# Nanobody changes against TPR repeat-containing protein PA0015

Target, TPR repeat-containing protein PA0015 (possibly one domain of it): MMIEGLEKMLAKGVDNALLRFGLGKGYLDAGDAERAAEHLQRCVEQDPKYSAGWKLLGKARQAAGDLAGARQAWEQGLATAATHGDKQAEKEMTVFLRKLDRART

Starting nanobody (VHH): EVQLVESGGGLVQAGGSLRLSCAASGFTVSTYAIDWYRQAPGKQRVVVASIRRYGSTYYSNSVKGRFTISRDNAKNTVYLQMNSLKPEDTAVYYCAAFRFDDETGTLTAYWGQGTQVTVSS

This is the structural model for those sequences.
Amino acid sequence: MMIEGLEKMLAKGVDNALLRFGLGKGYLDAGDAERAAEHLQRCVEQDPKYSAGWKLLGKARQAAGDLAGARQAWEQGLATAATHGDKQAEKEMTVFLRKLDRART
Amino acid sequence: EVQLVESGGGLVQAGGSLRLSCAASGFTVSTYAIDWYRQAPGKQRVVVASIRRYGSTYYSNSVKGRFTISRDNAKNTVYLQMNSLKPEDTAVYYCAAFRFDDETGTLTAYWGQGTQVTVSS
């Protein structure tokens, strides 16, 4: 299992944004949105310019029922993607934010 | 085929400087995150510095202000400039390359063989 291998690397001191992203994706795919969000929070702390990290953090928080936290993640990710000129990430997170706004109506 | 080769280690007195090199073949360093780790005898390896694909850098608190990571894309090489060395910096230093493949959902990791740095008092 990908999660088990990544957890072993973490236990040996290998701790970086991409490893945290992999754990977050693995736990989210396994339905553990809370653990996914914890790892993805560490991912974006370690690399705030990693637009994919912010995107997935928002998805994990949304899946865990934390809609305010999802909004905060996608707003940070949008700002970061705009700074880097990552137009695909900008477009995706703009859509996610619009969907959150429509859901409250 | 795929290799990371560290060089530049050695014996140096406290307060001195060394520059480590991590030369890559078989892949392009600018498409990977490149980390420097160190491992002292009997301890876990720990990250000391990282340079990401987009050029952002990270330093552990123990080396911040003394070490500088840089990348030369033309030479496909990453450097770690180590200044103001202390005996506690004594360790084997490893470079490692990481990439997450969105299509397969997997993390790719390559490691160098390590280079010894010994800082005497």
């Amino acid at each position: 299992m990908m999660i088990e291998g990544l957890e072993k690397m973490l236990a040996k001191g290998v701790d970086n944004a991409l490893l945290r992203f992999g754990l977050g994706k693995g736990y989210l795919d396994a339905g553990d949105a809370e653990r996914a969000a914890e790892h993805l929070q560490r991912c974006v702390e370690q690399d705030p310019k990693y637009s994919a990290g912010w995107k997935l953090l928002g998805k994990a928080r949304q899946a865990a029922g934390d809609l305010a936290g999802a909004r905060q993640a996608w707003e940070q990710g949008l700002a970061t993607a705009a700074t880097h000129g990552d137009k695909q990430a900008e477009k995706e997170m703009t859509v996610f934010l619009r969907k959150l706004d429509r859901a409250r109506t | 085929e795929v290799q990371l080769v560290e060089s530049g280690g050695g014996l140096v007195q406290a307060g001195g400087s060394l520059r480590l090199s991590c030369a890559a073949s078989g892949f392009t360093v600018s498409t990977y995150a490149i980390d420097w780790y160190r491992q002292a005898p009997g301890k876990q390896r720990v990250v000391v510095a990282s340079i990401r694909r987009y050029g952002s850098t990270y330093y552990s608190n123990s080396v911040k202000g003394r070490f500088t990571i840089s990348r030369d894309n033309a030479k496909n090489t990453v450097y770690l400039q180590m200044n103001s060395l202390k005996p506690e910096d004594t360790a084997v230093y490893y470079c490692a390359a990481f990439r997450f493949d969105d299509e397969t959902g997997t993390l790719t990791a390559y490691w160098g063989q390590g280079t010894q740095v010994t800082v005497s008092s």

Residues are numbered sequentially along each chain, not by an antibody scheme. All structures and binding effects described here are inferred by computation, not observed in experiments.

The site on the target includes a largely hydrophobic helical patch around L6, L18, L19, F21 and G22, a loop carrying V14 and N16, and a more polar stretch from Q46 to Y50.

In the starting design, the binder's CDR3 residues F100 and L107 cover the helical patch. Binder Y37, F98 and W111 gather around target V14, while binder D35 and Y37 hydrogen-bond to target N16. R52 in CDR2 meets target Q46 and D47, and framework Q44 reaches target A11 and K12. Each variant is made from the running best and compared with it.

## A33L

A33L leaves the binder's predicted hold on the target tighter than that of the starting design. In CDR1, alanine only grazes target L18, whereas leucine packs against both L18 and N16. The larger hydrophobic side chain probably fills spare room at the interface, enough to outweigh the loss of the hydrogen bond from binder Y37 to target N16. A33L is carried forward.

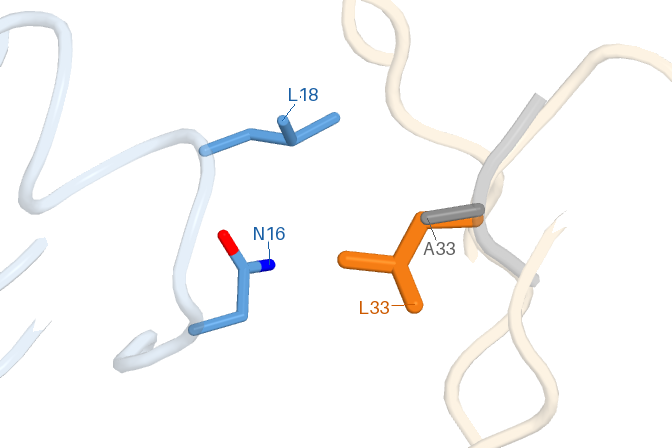
A33L beside target N16 and L18, with the old side chain in gray, the new one in orange and target residues in blue. In every panel, a dashed line is a polar contact in that particular model; the description keeps to bonds found in a majority of the models.

## R99F

The predictions suggest that R99F leaves affinity for the target lower. This CDR3 position has only marginal contact with target L18 as either arginine or phenylalanine, so the ring finds no new packing. Elsewhere, binder S56 gains a hydrogen bond to target D47. These contacts do not explain the decline, and R99 stays.

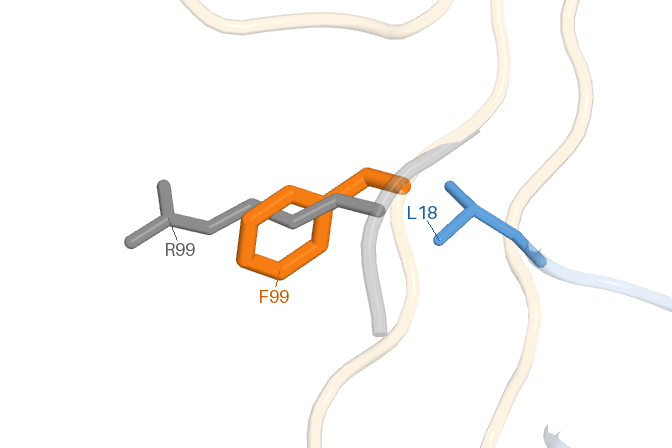
R99F shown with target L18.

## Y58N/D102E

The Y58N/D102E variant gains predicted affinity. Position 58 in CDR2 has no steady contact with the target before or after the change. In CDR3, D102 also has none, but E102 lightly brushes target K25, Y50 and A52.

Glutamate's extra methylene may bring its negative charge nearer to target K25. The contacts are faint, however, and neither change is tested alone, so the credit belongs to the pair. Both join A33L in the running best.

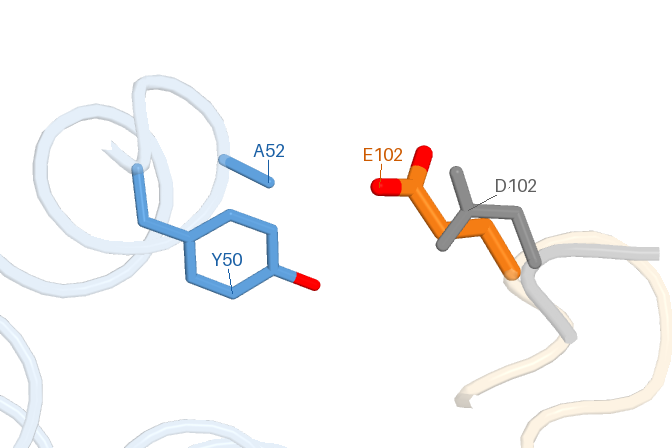
D102E shown with target Y50 and A52.

## F98Q

F98Q leaves the binder's modelled hold far looser than that of the running best. F98 in CDR3 rests against target V14, and with glutamine there the binder can no longer be placed reliably on the target. A flexible polar amide is probably a poor substitute for a nonpolar ring beside valine. The change is dropped.

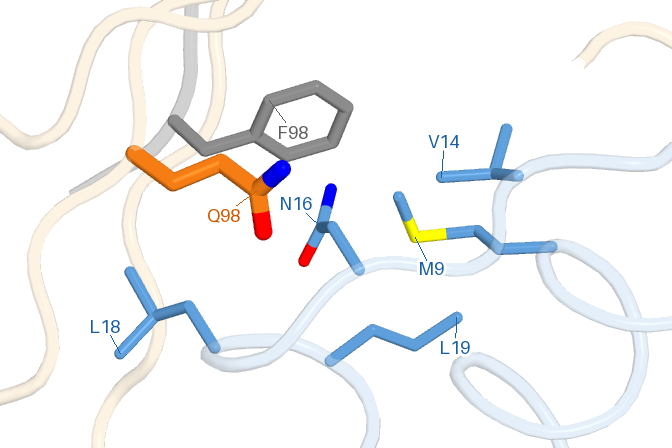
F98Q shown with target M9, V14, N16, L18 and L19.

## D35R/R52L

It would seem that D35R/R52L leaves computed affinity much lower. In the running best, D35 in CDR1 hydrogen-bonds to target N16. Binder R52 hydrogen-bonds to the backbone of target Q46, and both packs against and forms a salt bridge with target D47.

The variant yields no trustworthy bound structure. It puts a long positive side chain in place of a short acidic one and also removes the charge that pairs with target D47, and this result alone cannot separate the two effects. Neither change is kept.

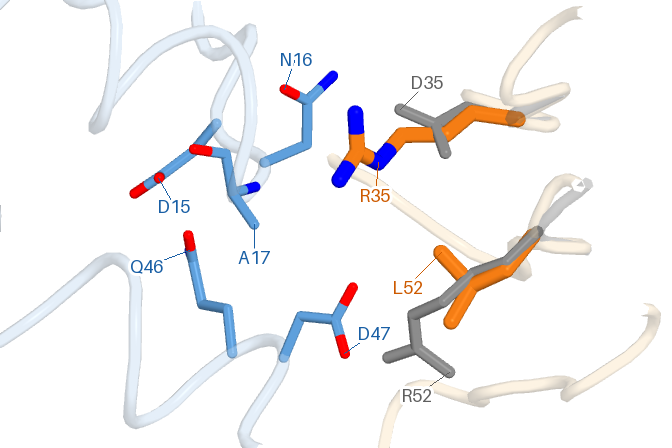
D35R/R52L laid onto the earlier design's pose, with target D15, N16, A17, Q46 and D47.

## Y54H/F98T

The Y54H/F98T variant loses a great deal of predicted affinity. Y54 in CDR2 normally hydrogen-bonds to target D47 and lies against D47 and K49, while binder F98 covers target V14. With both replaced, the binder's position is too uncertain to assign contacts. Loss of the F98 ring could be enough, as F98Q suggests, but Y54H may contribute. The running best is unchanged.

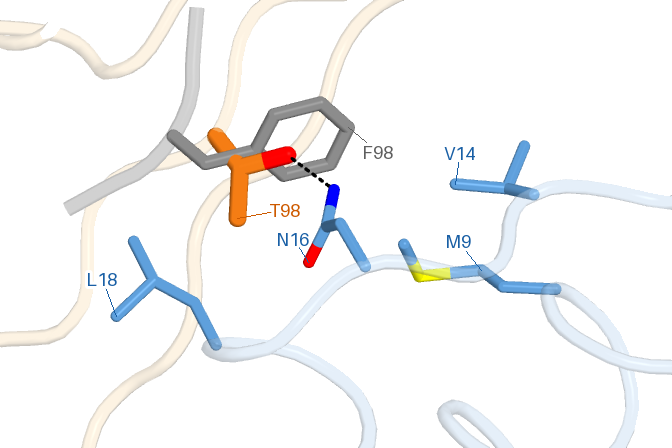
F98T shown with target M9, V14, N16 and L18.

## L33G/R52H

L33G/R52H is predicted to leave the binder's hold far looser than in the running best. Glycine at binder position 33 gives up leucine's packing against target N16 and L18. Binder H52 keeps the hydrogen bond to the target Q46 backbone and packs against Q46 and D47, but lacks the salt bridge.

Other contacts shift too. Binder Y54 loses its hydrogen bond to target D47 and meets target H84, and binder F100 loses its packing against target K25. New hydrogen bonds join binder Q44 to the target K12 backbone and binder S56 to target D47. Given the A33L result, emptying position 33 is a plausible cause, though it is not isolated here. Both changes are dropped.

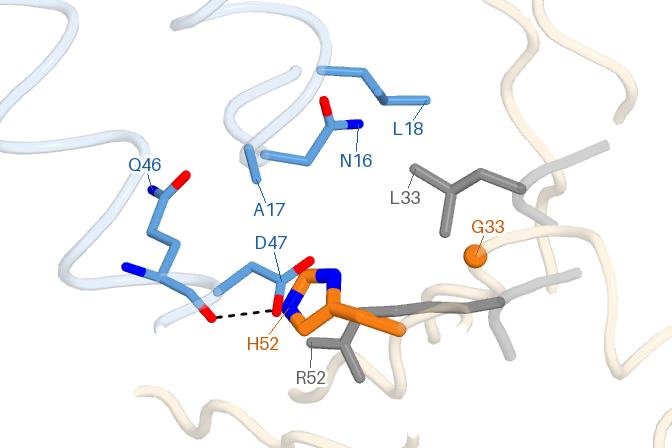
L33G/R52H shown with target N16, A17, L18, Q46 and D47.

## L107M

L107M appears to leave predicted affinity lower. L107 in CDR3 spans target L6, L18 and L19, whereas methionine keeps L18 and L19 but loses L6. Both side chains are hydrophobic, so shape is the likely difference, with branched leucine fitting this cluster better than an unbranched, more flexible chain. L107 stays.

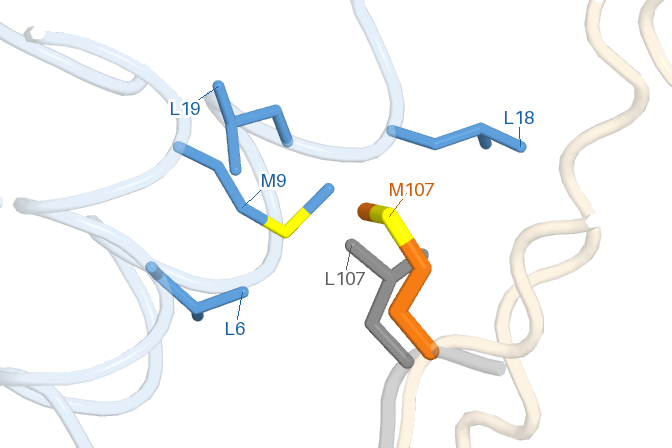
L107M shown with target L6, M9, L18 and L19.

## Y54D/F98N

The Y54D/F98N variant suffers a large loss of computed affinity. No dependable complex emerges, so the contacts of binder Y54 with target D47 and K49, and of binder F98 with target V14, have no counterparts to compare. Asparagine is another polar replacement for the F98 ring, and aspartate at 54 could also repel target D47. Either may matter, and neither is carried forward.

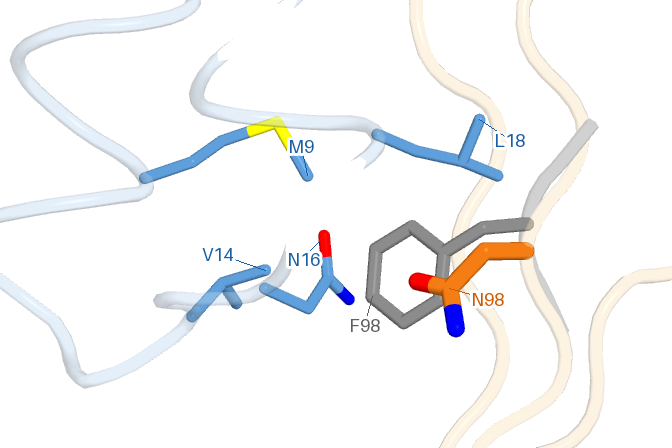
F98N shown with target M9, V14, N16 and L18.

## F100R

F100R leaves the expected hold on the target much looser than that of the running best. The ring of F100 in CDR3 lies on target F21, G22 and K25, where glycine's lack of a side chain lets it approach the helix closely. With arginine, the modelling finds no convincing bound arrangement. The change probably costs nonpolar packing while placing a positive charge near target K25. F100 stays.

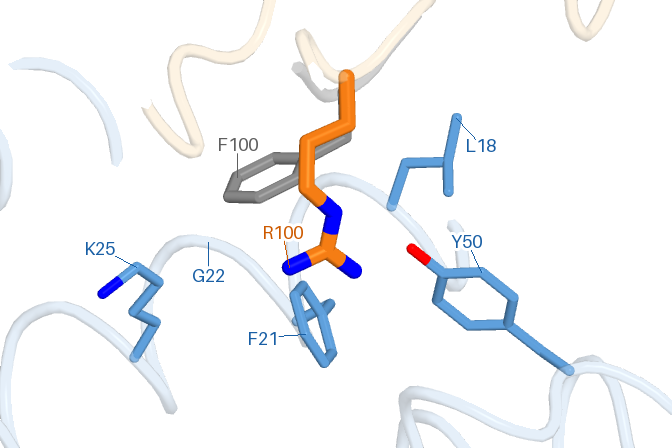
F100R laid onto the earlier design's pose, with target L18, F21, G22, K25 and Y50.

## T31N

It would seem that T31N leaves predicted affinity about where it was. Neither threonine nor asparagine at this CDR1 position makes a lasting contact with the target, which fits a neutral exchange of small polar residues. The running best keeps T31.

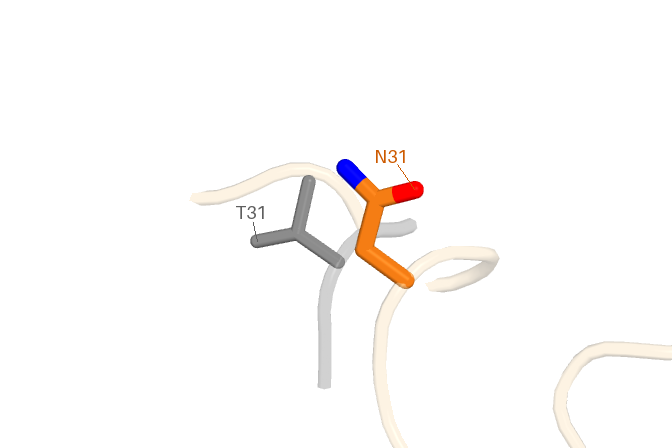
T31N, with no target residue close enough to be drawn.

## R99N/E102G

The R99N/E102G variant loses modelled affinity. Binder N99 skims target L18 just as arginine does, while binder G102 gives up glutamate's light contacts with target K25, Y50 and A52. Those lost contacts, or a more flexible CDR3, could be responsible. So could the loss of R99, since R99F also fares worse with little change in its own contact. Both changes are dropped.

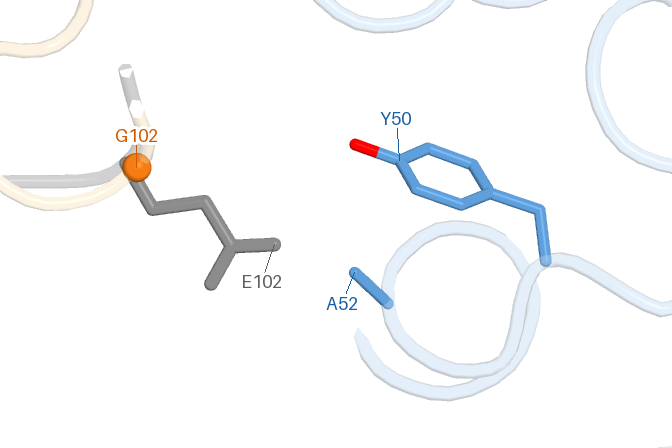
E102G shown with target Y50 and A52.

## E102Y

E102Y leaves the binder's computed hold looser than that of the running best. Tyrosine packs against target F21, in place of glutamate's glancing contacts with target K25, Y50 and A52. An added aromatic contact is therefore no guarantee of improvement. A flexible acidic side chain may simply suit the surroundings of target K25 better. E102 stays.

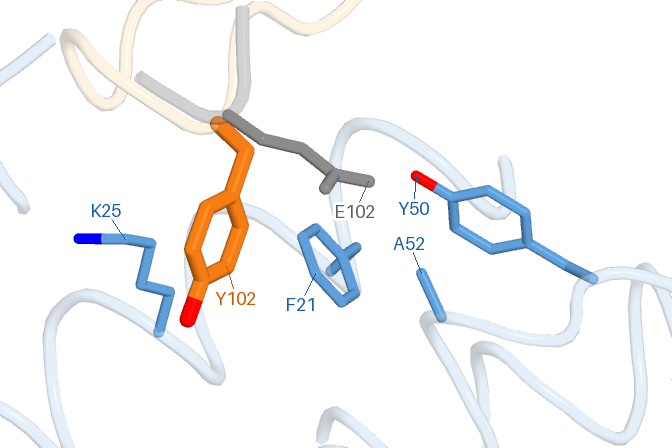
E102Y shown with target F21, K25, Y50 and A52.

## L107V

By prediction, L107V leaves affinity for the target lower. Valine keeps contact with target L6 but loses L18 and L19, and new packing of binder T106 against target M2 does not make up the difference. Valine is probably too short to span the patch. Like methionine, it covers only part of what leucine does, and it is not kept.

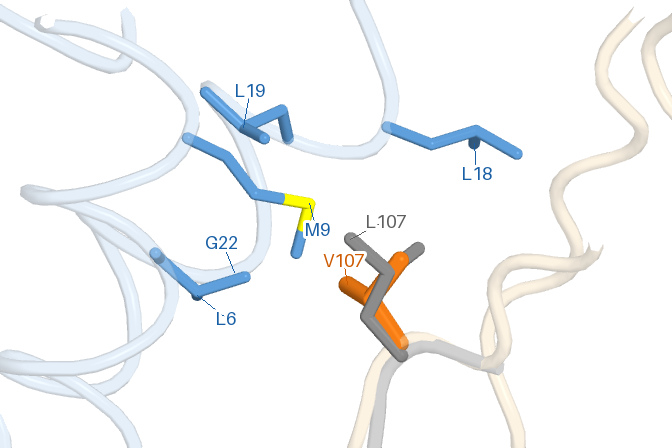
L107V shown with target L6, M9, L18, L19 and G22.

## R52L

The R52L variant roughly keeps its predicted affinity. Leucine still packs against target D47, but loses the salt bridge and the hydrogen bond to the target Q46 backbone. Binder N58 now bonds to that backbone, perhaps compensating, while binder Y54 loses its hydrogen bond to target D47.

The salt bridge thus looks dispensable, which points to D35R as the likely main cause of the large loss in D35R/R52L. With no clear gain, R52L is not carried forward.

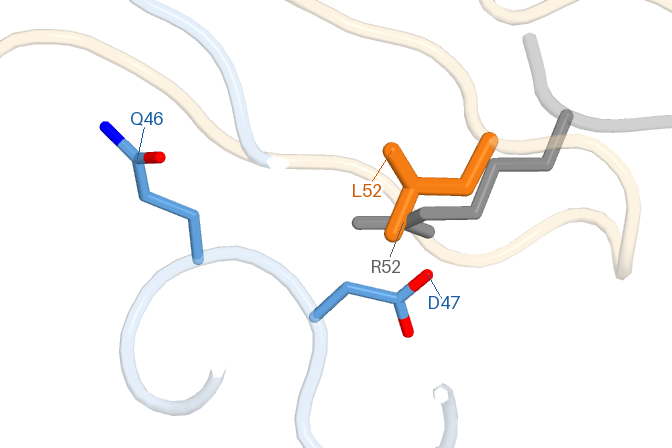
R52L shown with target Q46 and D47.

## R52S

R52S leaves the binder's predicted hold tighter than that of the running best. Serine gives up arginine's salt bridge and its bond to the target Q46 backbone, but hydrogen-bonds to target D47 and still packs against it. Binder S56 also gains a hydrogen bond and packing with target D47. Binder Y54 loses its bond to that residue and settles against target Y50.

A small hydroxyl side chain may let CDR2 fit more closely around the target's carboxylate while supplying a hydrogen bond that leucine cannot. R52S is carried forward.

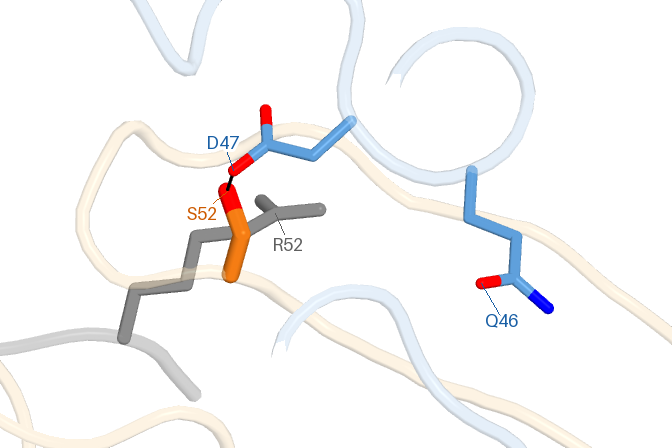
R52S shown with target Q46 and D47.

## F98Y

It would seem that F98Y leaves modelled affinity lower. Tyrosine packs against target V14 just as phenylalanine does, so the contacts alone do not explain the result. Its hydroxyl may be costly to bury in mostly nonpolar surroundings. Retaining the ring would account for a milder loss than in the variants with glutamine, threonine or asparagine here. F98 stays.

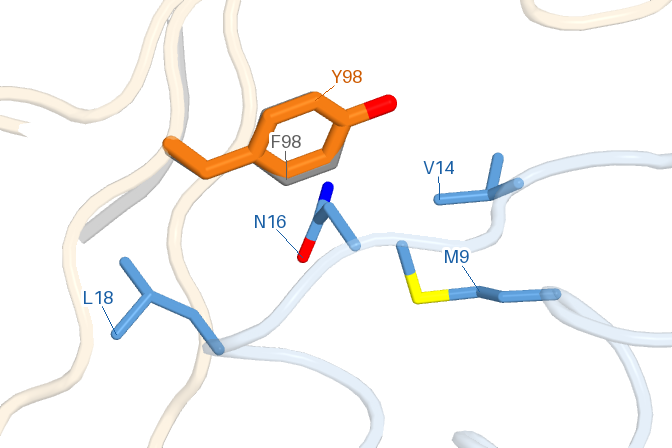
F98Y shown with target M9, V14, N16 and L18.

## Final design: A33L/R52S/Y58N/D102E

The best design overall carries A33L/R52S/Y58N/D102E. It is predicted to bind far better than the starting nanobody, and its interface is modelled with confidence.

Final sequence: EVQLVESGGGLVQAGGSLRLSCAASGFTVSTYLIDWYRQAPGKQRVVVASISRYGSTNYSNSVKGRFTISRDNAKNTVYLQMNSLKPEDTAVYYCAAFRFDEETGTLTAYWGQGTQVTVSS

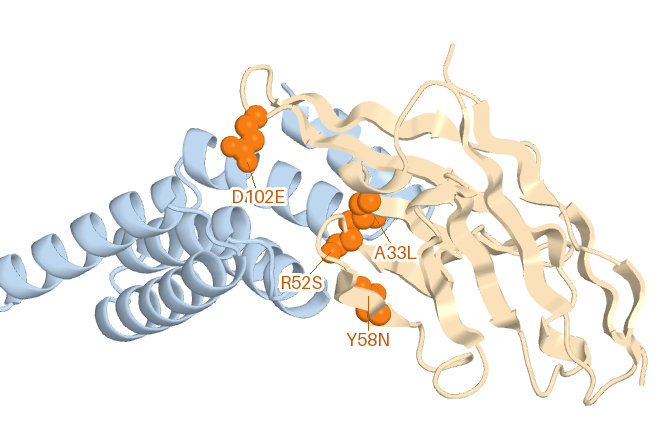
The whole final complex, with the target in pale blue, the binder in pale orange and the side chains that differ from the start as orange spheres.

## What this target wants from a binder

The predictions favor a closely fitted hydrophobic core. Binder F98 joins Y37 and W111 around target V14, and binder F100 covers target M2, L18, F21, G22 and K25. Leucine is the preferred residue among those tried at binder position 107, against target L6, M9, L18 and L19, and at position 33, against target N16 and L18.

Around that core, the favored design uses mostly short polar side chains. Binder D35 hydrogen-bonds to target N16, binder S52 and S56 to target D47, and binder N58 to the target Q46 backbone. Framework Q44 bonds to the backbone of target A11 and K12, and binder Y54 rests on target K49, Y50 and H84. Glutamate is preferred to tyrosine at binder position 102, where it packs against target F21 in the final complex.

The predictions argue against polar replacements at binder position 98, even tyrosine, against arginine at 100 and probably at 35, and against methionine or valine at 107. Glycine at 33 or 102 is suspect, though tested only alongside other changes. R99 is best left alone despite its slight contact, since both variants that replace it are predicted to bind less well.